The starting design was a 124-residue nanobody modelled against an ABM domain-containing protein from Chloroflexota.

Target sequence: MGIRLVVSMQALPGKREVFIEESRQNAARVQNEKGCIEFKYLQDIEDPDNFILLENWADQESLELHWEGLRSRPPRSEEIRIMHGMERYEYTEGN

Starting nanobody: DVQLVESGGGLVHPGGSLRLSCAASGRGLFFSGMGWFRQAPGKDREFVAAIDNTLRKTYYADSVQGRFTISRDNDKNSVYLQMNSLKPEDTAVYYCAAAFYAYDVRDAKDYKYWGRGTQVTVSS

Predicted complex (target, then binder):
């Protein structure tokens, strides 16, 4: 059973480029984690400060390992972006 | 916008029980952290109980361990606090809190969304 996360974020005024660069580095790190099927940032074409992060994890265990790893890293600064939504979907392959 | 609405507070005698409820607006949202904090008059806000919804793990302040139970509704963005064996020192305003991204669910600074609070009074 896979897990899809959809995370809604907005870069703060003047912080778009910093957010993009940090996000690129974050995606590069996470793509190699166990059970990571997709970890991709997408930019809103009508509001370039708005972003969606699409995560796809093979199972709950893999997501938990990823989450534990986040607790060992410095938190991202609220000075560069606001997180304003997160959705979680559970699915079976091929549905 | 996210809104949190607490209910279930009230006046009880020592040794009594109350069940607090907190409902988050915005169906379909997933919060990695949801929890309860409390503030007594003249004191700082303190951690009571929290769920890390990503790790599926619960945490309790030492002062409430064994007496309070936090739970959630898997089908809804609701969290509950069952408070048993209440003591006068449990008297406080209890606040529900939620975060999409909480690194330490016991740390109030990790929470962006807060309810208005519900009064719990335990008097002999």
């Amino acid at each position: 059973m896979g897990i899809r996360l959809v995370v809604s974020m907005q870069a703060l005024p003047g912080k778009r480029e910093v957010f993009i660069e940090e996000s690129r580095q974050n995606a590069a790190r996470v793509q190699n984690e166990k059970g990571c099927i997709e970890f991709k940032y997408l930019q809103d074409i009508e509001d370039p400060d708005n972003f969606i992060l699409l995560e796809n994890w093979a199972d709950q265990e893999s997501l938990e390992l990823h989450w534990e790893g986040l607790r060992s890293r410095p938190p991202r600064s609220e000075e560069i972006r606001i997180m304003h939504g997160m959705e979680r979907y559970e699915y079976t392959e091929g549905n | 916008d996210v809104q949190l609405v607490e209910s279930g507070g009230g006046l009880v005698h020592p040794g009594g029980s109350l069940r607090l409820s907190c409902a988050a607006s915005g169906r379909g949202l997933f919060f990695s952290g949801m929890g309860w904090f409390r503030q007594a008059p003249g004191k700082d806000r303190e951690f009571v109980a929290a769920i890390d919804n990503t790790l599926r793990k619960t945490y309790y302040a030492d002062s409430v361990q064994g007496r309070f139970t936090i739970s959630r509704d898997n089908d809804k963005n609701s969290v509950y606090l069952q408070m048993n064996s209440l003591k006068p020192e449990d008297t406080a305003v209890y606040y529900c809190a939620a975060a999409f991204y909480a690194y330490d669910v016991r740390d109030a600074k990790d929470y962006k969304y807060w309810g208005r609070g519900t009064q719990v009074t335990v008097s002999s």

All structures and binding effects described here were computed, and none were measured. Numbering runs sequentially along each chain, without an antibody scheme, and residues belong to the nanobody unless marked as the target's.

The nanobody spanned a target helix and strand. On the strand, Phe30 of CDR1 lay against target Met86, Glu87 and Arg88, while Phe100 of CDR3 covered target Met83 to Met86. Ser32, Thr54, Leu55 and Tyr103 met the helix, and Tyr101 bridged both elements. Arg56 formed a salt bridge with target Glu90, and Tyr59 a hydrogen bond with target Arg71. Each mutant was built on and compared with the incumbent, the best design up to that point.

## Mutant 1: Ser32Leu and Phe100Glu

Ser32 in CDR1 rested on target Trp67, and Phe100 in CDR3 covered the target strand. Replacing both was predicted to weaken binding greatly, and no reliable pose emerged. A carboxylate may have been costly beside two methionines, or leucine too bulky at position 32; the edits were not separated.

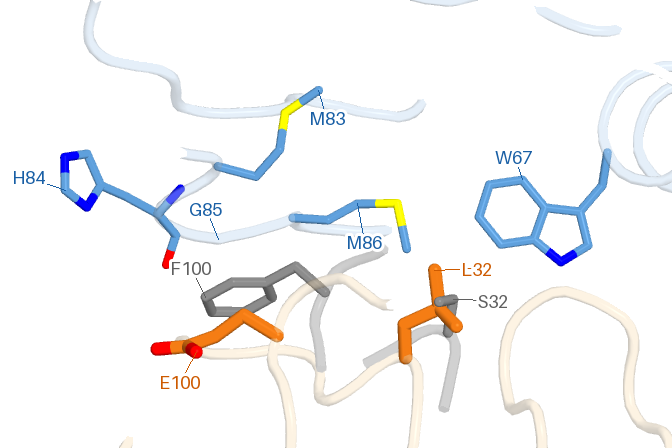
Ser32Leu and Phe100Glu near target Trp67 and Met83 to Met86, with old side chains gray, new ones orange and target residues blue. Dashes in these pictures mark polar contacts in a single prediction; the text follows the consensus of the predictions, so the two can differ.

## Mutant 2: Tyr103Gly

This edit removed a CDR3 ring that touched target Leu70. Predicted binding was essentially unchanged, and the incumbent stayed. The glycine backbone hydrogen-bonded to target Arg71, which Leu55 also reached, perhaps offsetting the lost packing.

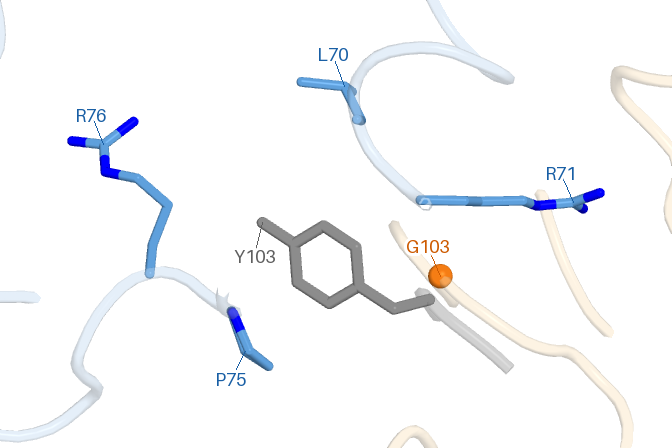
Tyr103Gly with target Leu70, Arg71, Pro75 and Arg76.

## Mutant 3: Tyr113Thr

Tyr113 in CDR3 only grazed target Met83 and His84. Threonine was predicted to leave binding about the same and was not kept. It made no lasting contact, suggesting that the ring had contributed little. The Arg56 salt bridge to target Glu90 also disappeared without evident cost.

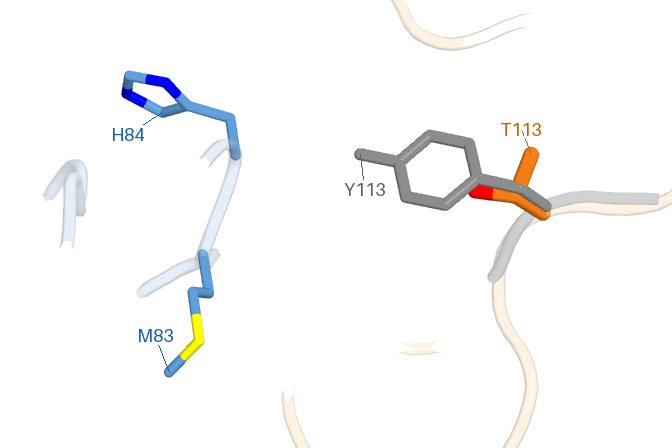
Tyr113Thr with target Met83 and His84.

## Mutant 4: Tyr101Ile

Tyr101 in CDR3 lay among target Trp67, Leu70, Met83 and Met86. The edit had no clear effect on predicted binding, so tyrosine stayed. Isoleucine retained all these partners except target Leu70, and a smaller hydrophobic group apparently sufficed.

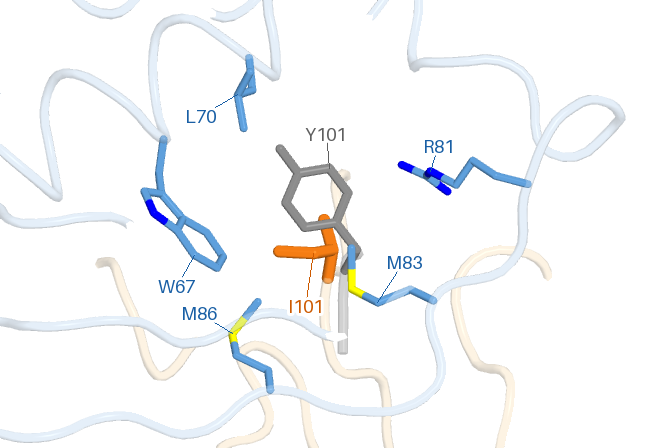
Tyr101Ile with target Trp67, Leu70, Arg81, Met83 and Met86.

## Mutant 5: Phe30Ile

Phe30 in CDR1 lay along target Met86 to Arg88 and shared a backbone hydrogen bond with target Met86. Isoleucine was predicted to weaken binding. It merely brushed the strand, the hydrogen bond was lost, and the pose shifted, taking Ser32 off target Trp67. The flat ring probably held the loop in place better than a branched side chain could.

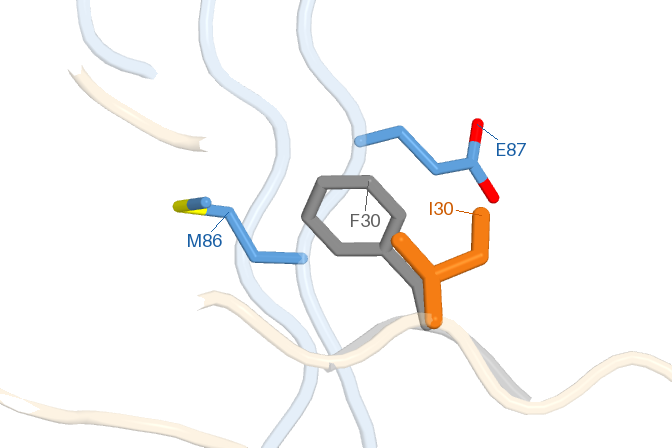
Phe30Ile with target Met86 and Glu87, the old binder laid onto the new pose.

## Mutant 6: Lys112Tyr

Lys112 in CDR3 made glancing contact with target Ile82 and Met83. Tyrosine was predicted to strengthen binding, and this mutant became the incumbent. The ring itself had no steady partner, although Lys57 gained a salt bridge with target Glu68. Any benefit was probably indirect, as the local contacts did not explain it.

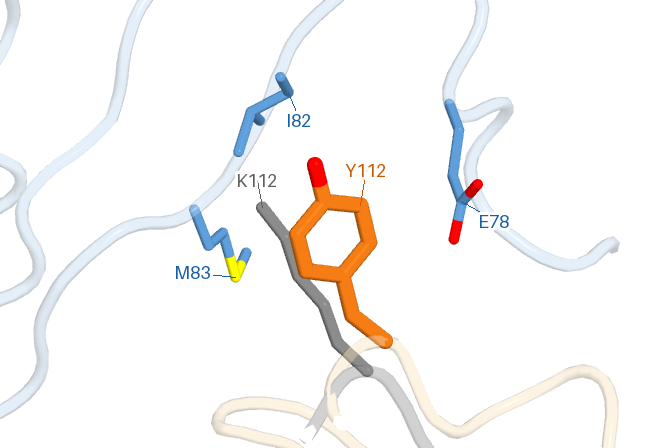
Lys112Tyr with target Glu78, Ile82 and Met83.

## Mutant 7: Phe30Arg

Here arginine replaced the ring lying along target Met86 to Arg88. A large loss of binding was predicted, and the complex could not be modelled with confidence. Like isoleucine, arginine lacked the aromatic ring, and its charge may also have been repelled by target Arg88.

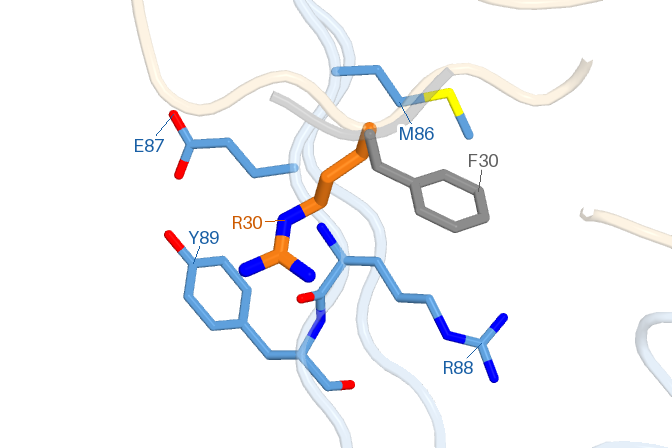
Phe30Arg with target Met86 to Tyr89, the variant laid onto the earlier design's pose.

## Mutant 8: Ser32Ile

The small Ser32 sat against target Trp67. Enlarging it was predicted to weaken binding. Isoleucine reached target Met86 as well, but Phe30 lost target Glu87, and Asp52 lost a hydrogen bond to target Trp67. The added bulk seemed to disturb its neighbours, consistent with the result for the leucine-containing first mutant.

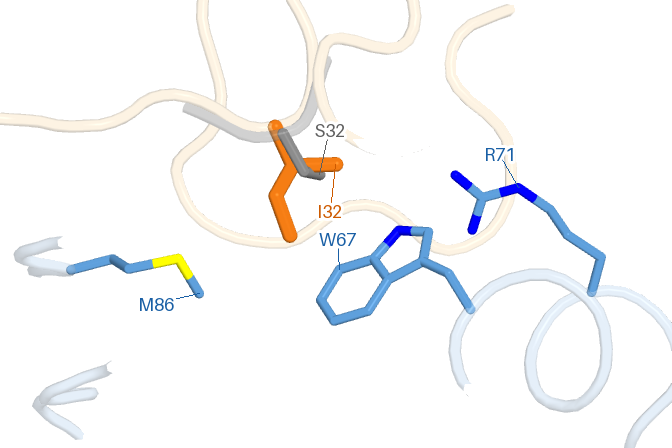
Ser32Ile with target Trp67, Arg71 and Met86.

## Mutant 9: Arg56Ser

Arg56 in CDR2 touched target Gln60 and paired with target Glu90, while lying near the like-charged target Arg88. Serine was predicted to weaken binding severely. It had no lasting partner, and the links from Lys57 to target Glu68 and from Tyr59 to target Arg71 vanished. Because mutant 3 had lost the Arg56 salt bridge harmlessly, this wider loosening of CDR2 was the likelier cause.

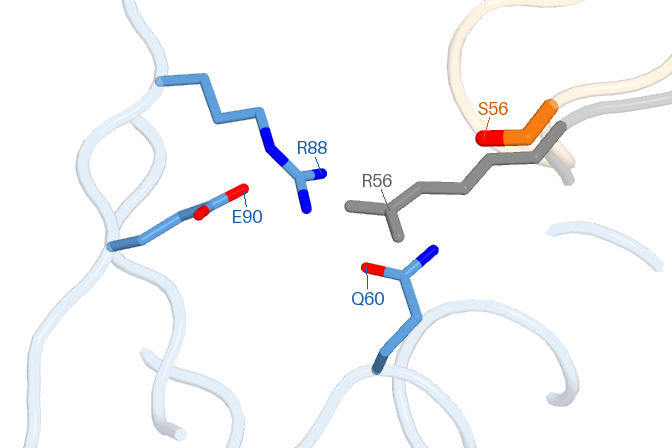
Arg56Ser with target Gln60, Arg88 and Glu90.

## Mutant 10: Thr54Val

Thr54 in CDR2 nestled against target Leu63 and Trp67, its backbone hydrogen-bonded to target Gln60. The edit was predicted to strengthen binding and joined Lys112Tyr in the incumbent. Valine kept the same contacts with a methyl in place of the hydroxyl, which probably suited this nonpolar patch better. Elsewhere, Tyr101 gained a hydrogen bond to target His66, while the Tyr103 backbone lost one to target Arg71.

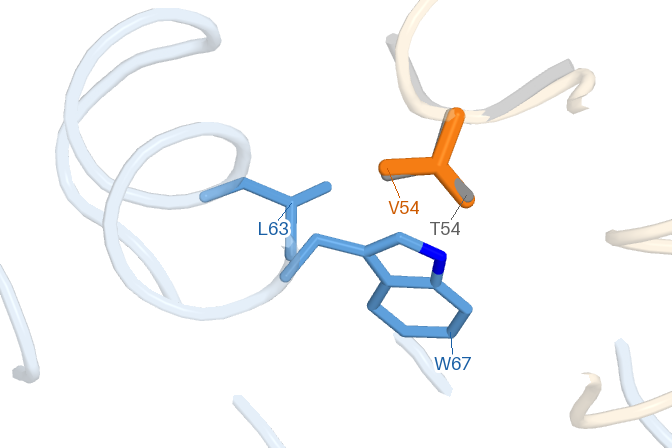
Thr54Val with target Leu63 and Trp67.

## Mutant 11: Gly33Ser and Val105Leu

Gly33 in CDR1 had no steady partner, and Val105 in CDR3 just reached target Arg71. Together the edits were predicted to strengthen binding, and both were carried forward. Ser33 brushed target Arg71, Leu105 and Tyr101 packed against it, and the backbones of Ala102 and Tyr103 hydrogen-bonded to it. Enclosing the arginine in this way plausibly satisfied both its aliphatic stem and its polar groups, though neither edit could be credited alone.

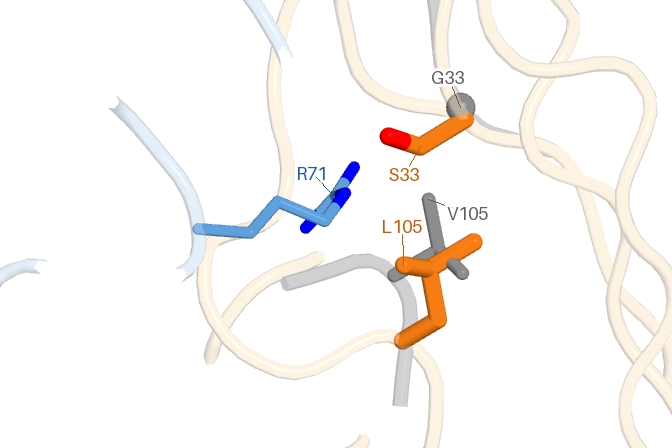
Gly33Ser and Val105Leu with target Arg71.

## Mutant 12: Ser33Arg and Tyr112Leu

Ser33 lightly touched target Arg71, and Tyr112 grazed target Glu79. Predicted binding fell sharply with this pair. Arg33 reached target Trp67 but brought its charge close to target Arg71, which lost its contact with Tyr101 and both hydrogen bonds from the CDR3 backbone. Leu112 only skimmed the target. Repulsion and crowding at position 33 were plausible causes, but were not tested separately.

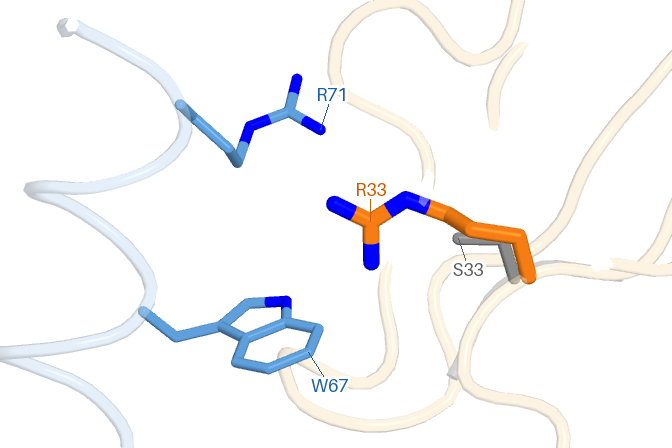
Ser33Arg with target Trp67 and Arg71.

## Mutant 13: Leu29Asn

Leu29 in CDR1 was in marginal contact with target Gly85 and Met86. The polar replacement was predicted to weaken binding. Asparagine brushed only target Met86, and Leu105 came away from target Arg71. Leucine may have supported the loop next to Phe30, but such slight contacts offered no firm explanation.

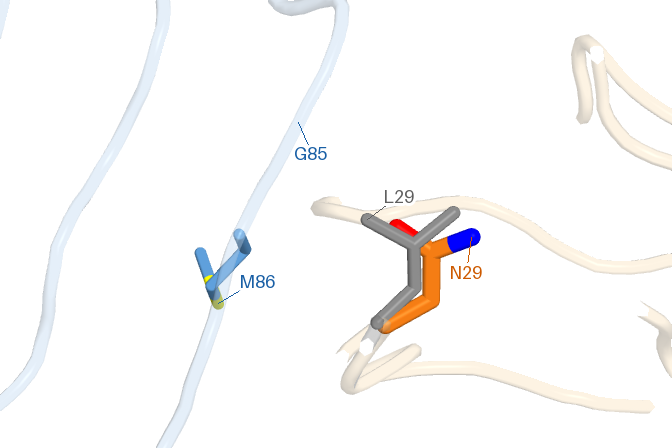
Leu29Asn with target Gly85 and Met86.

## Mutant 14: Tyr103Gly

By now Tyr103 lay along the target loop from Arg73 to Pro75, hydrogen-bonding to the backbone of target Arg73 and, through its own backbone, to target Arg71. Glycine again made no appreciable difference to predicted binding and was not adopted. Only the bond to target Arg71 survived, suggesting that the main chain mattered more than the ring.

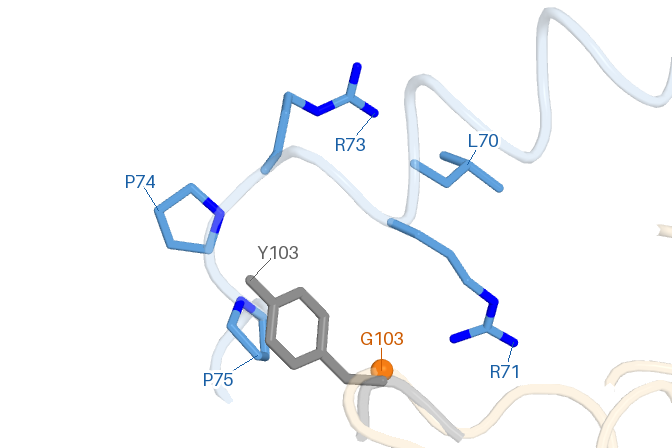
Tyr103Gly with target Leu70, Arg71 and Arg73 to Pro75.

## Mutant 15: Arg106Thr

Arg106 in CDR3 had no persistent target contact in the incumbent. Binding was predicted to hold level, and the incumbent remained. Threonine likewise found no partner, as expected for a position outside the interface.

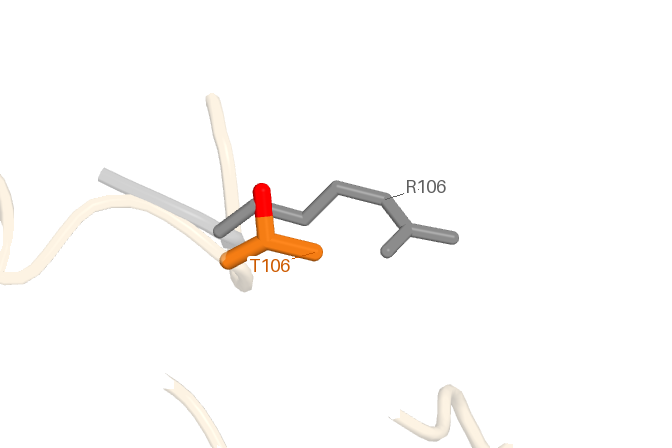
Arg106Thr, with no target residue close enough to be drawn.

## Mutant 16: Tyr112Lys

This edit restored the original lysine in place of a tyrosine that grazed target Glu79. Predicted binding scarcely moved, and tyrosine was retained. Lysine again brushed target Ile82 and Met83. The advantage seen in mutant 6 therefore seemed to depend on the rest of the design.

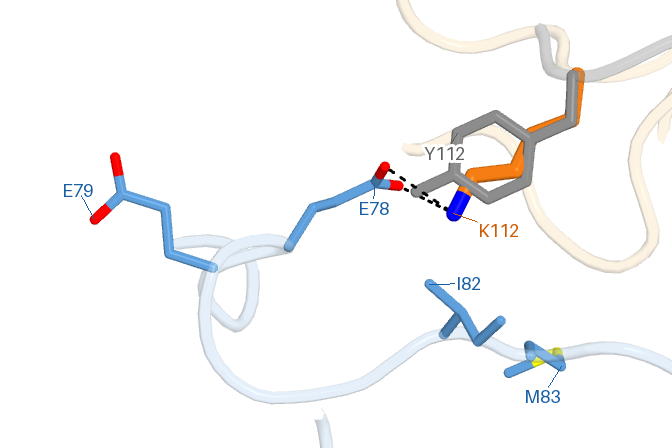
Tyr112Lys with target Glu78, Glu79, Ile82 and Met83.

## Mutant 17: Phe100Leu

Phe100 still covered the target strand from Met83 to Met86. Leucine was predicted to weaken binding. It touched the same residues, though Leu105 lost target Arg71. A broad ring probably fitted better over the surface at target Gly85, where no side chain protrudes.

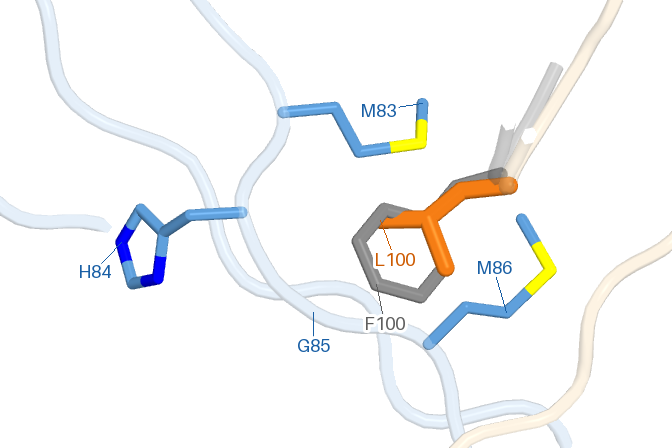
Phe100Leu with target Met83 to Met86.

## Mutant 18: Leu55Ile and Tyr113Asp

Leu55 in CDR2 leaned on target Glu64, Trp67 and Glu68, whereas Tyr113 had no regular partner. Weaker binding was predicted for the double mutant. Ile55 met the same helix residues and Asp113 stayed clear of the target, so the contacts did not reveal whether altered branching or added charge was responsible.

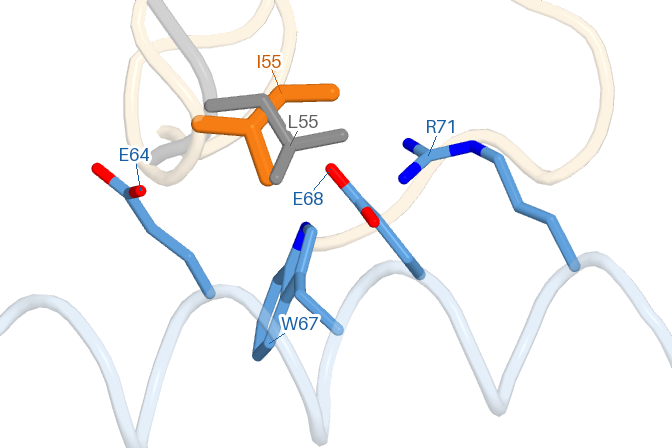
Leu55Ile with target Glu64, Trp67, Glu68 and Arg71.

## Mutant 19: Phe100Ile and Tyr103Phe

Phe100 lay over the target strand, and Tyr103 along the target loop. The combination was predicted to weaken binding substantially. Ile100 lost target His84, while Phe103 kept its packing but lost the hydrogen bond to the target Arg73 backbone. Since even glycine had been tolerated at position 103 and leucine had fared worse at position 100, Phe100Ile was the likelier cause, although it was not isolated.

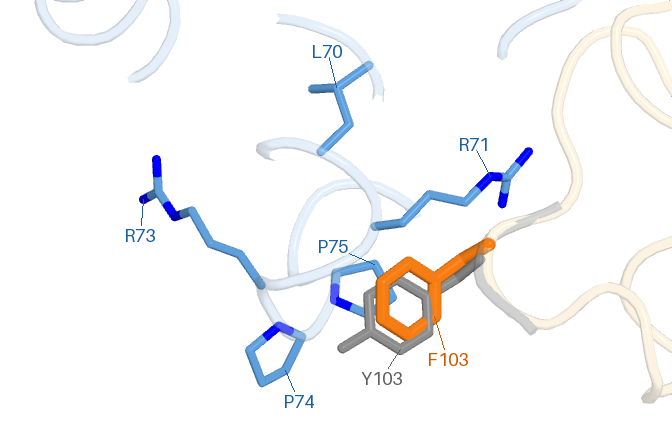
Tyr103Phe with target Leu70, Arg71 and Arg73 to Pro75.

## The final design

The best design was mutant 11, carrying Gly33Ser, Thr54Val, Val105Leu and Lys112Tyr. It was predicted to bind far more strongly than the starting nanobody, with a confidently modelled interface that included a salt bridge between Asp52 and target Arg71.

Final nanobody: DVQLVESGGGLVHPGGSLRLSCAASGRGLFFSSMGWFRQAPGKDREFVAAIDNVLRKTYYADSVQGRFTISRDNDKNSVYLQMNSLKPEDTAVYYCAAAFYAYDLRDAKDYYYWGRGTQVTVSS

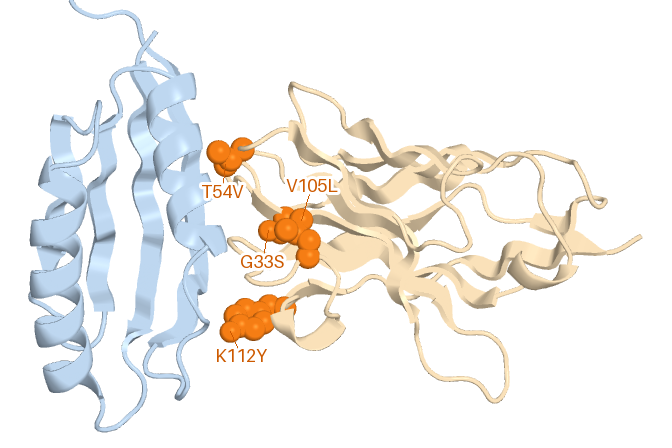
The whole final complex, with the target pale blue, the binder pale orange and side chains that differ from the start as orange spheres.

## What the predictions favored

On the target strand from Met83 to Arg88, the predictions favored phenylalanine at binder positions 30 and 100; every mutant replacing either ring fared worse. Around target Leu63 and Trp67, they favored a nonpolar valine at position 54, a small residue at 32 and a hydrophobic one at 101. Target Arg71 was best met by Asp52, the CDR3 backbone at 102 and 103, and the pairing of Ser33 with Leu105. Arg56 and Leu29 were worth keeping, although their contacts did not fully explain why.

Single edits at positions 103, 106 and 113 were tolerated, and the preference at 112 depended on context. The predictions argued against aliphatic or charged replacements for the two phenylalanines, against bulk at position 32 and, less certainly, against a positive charge beside target Arg71.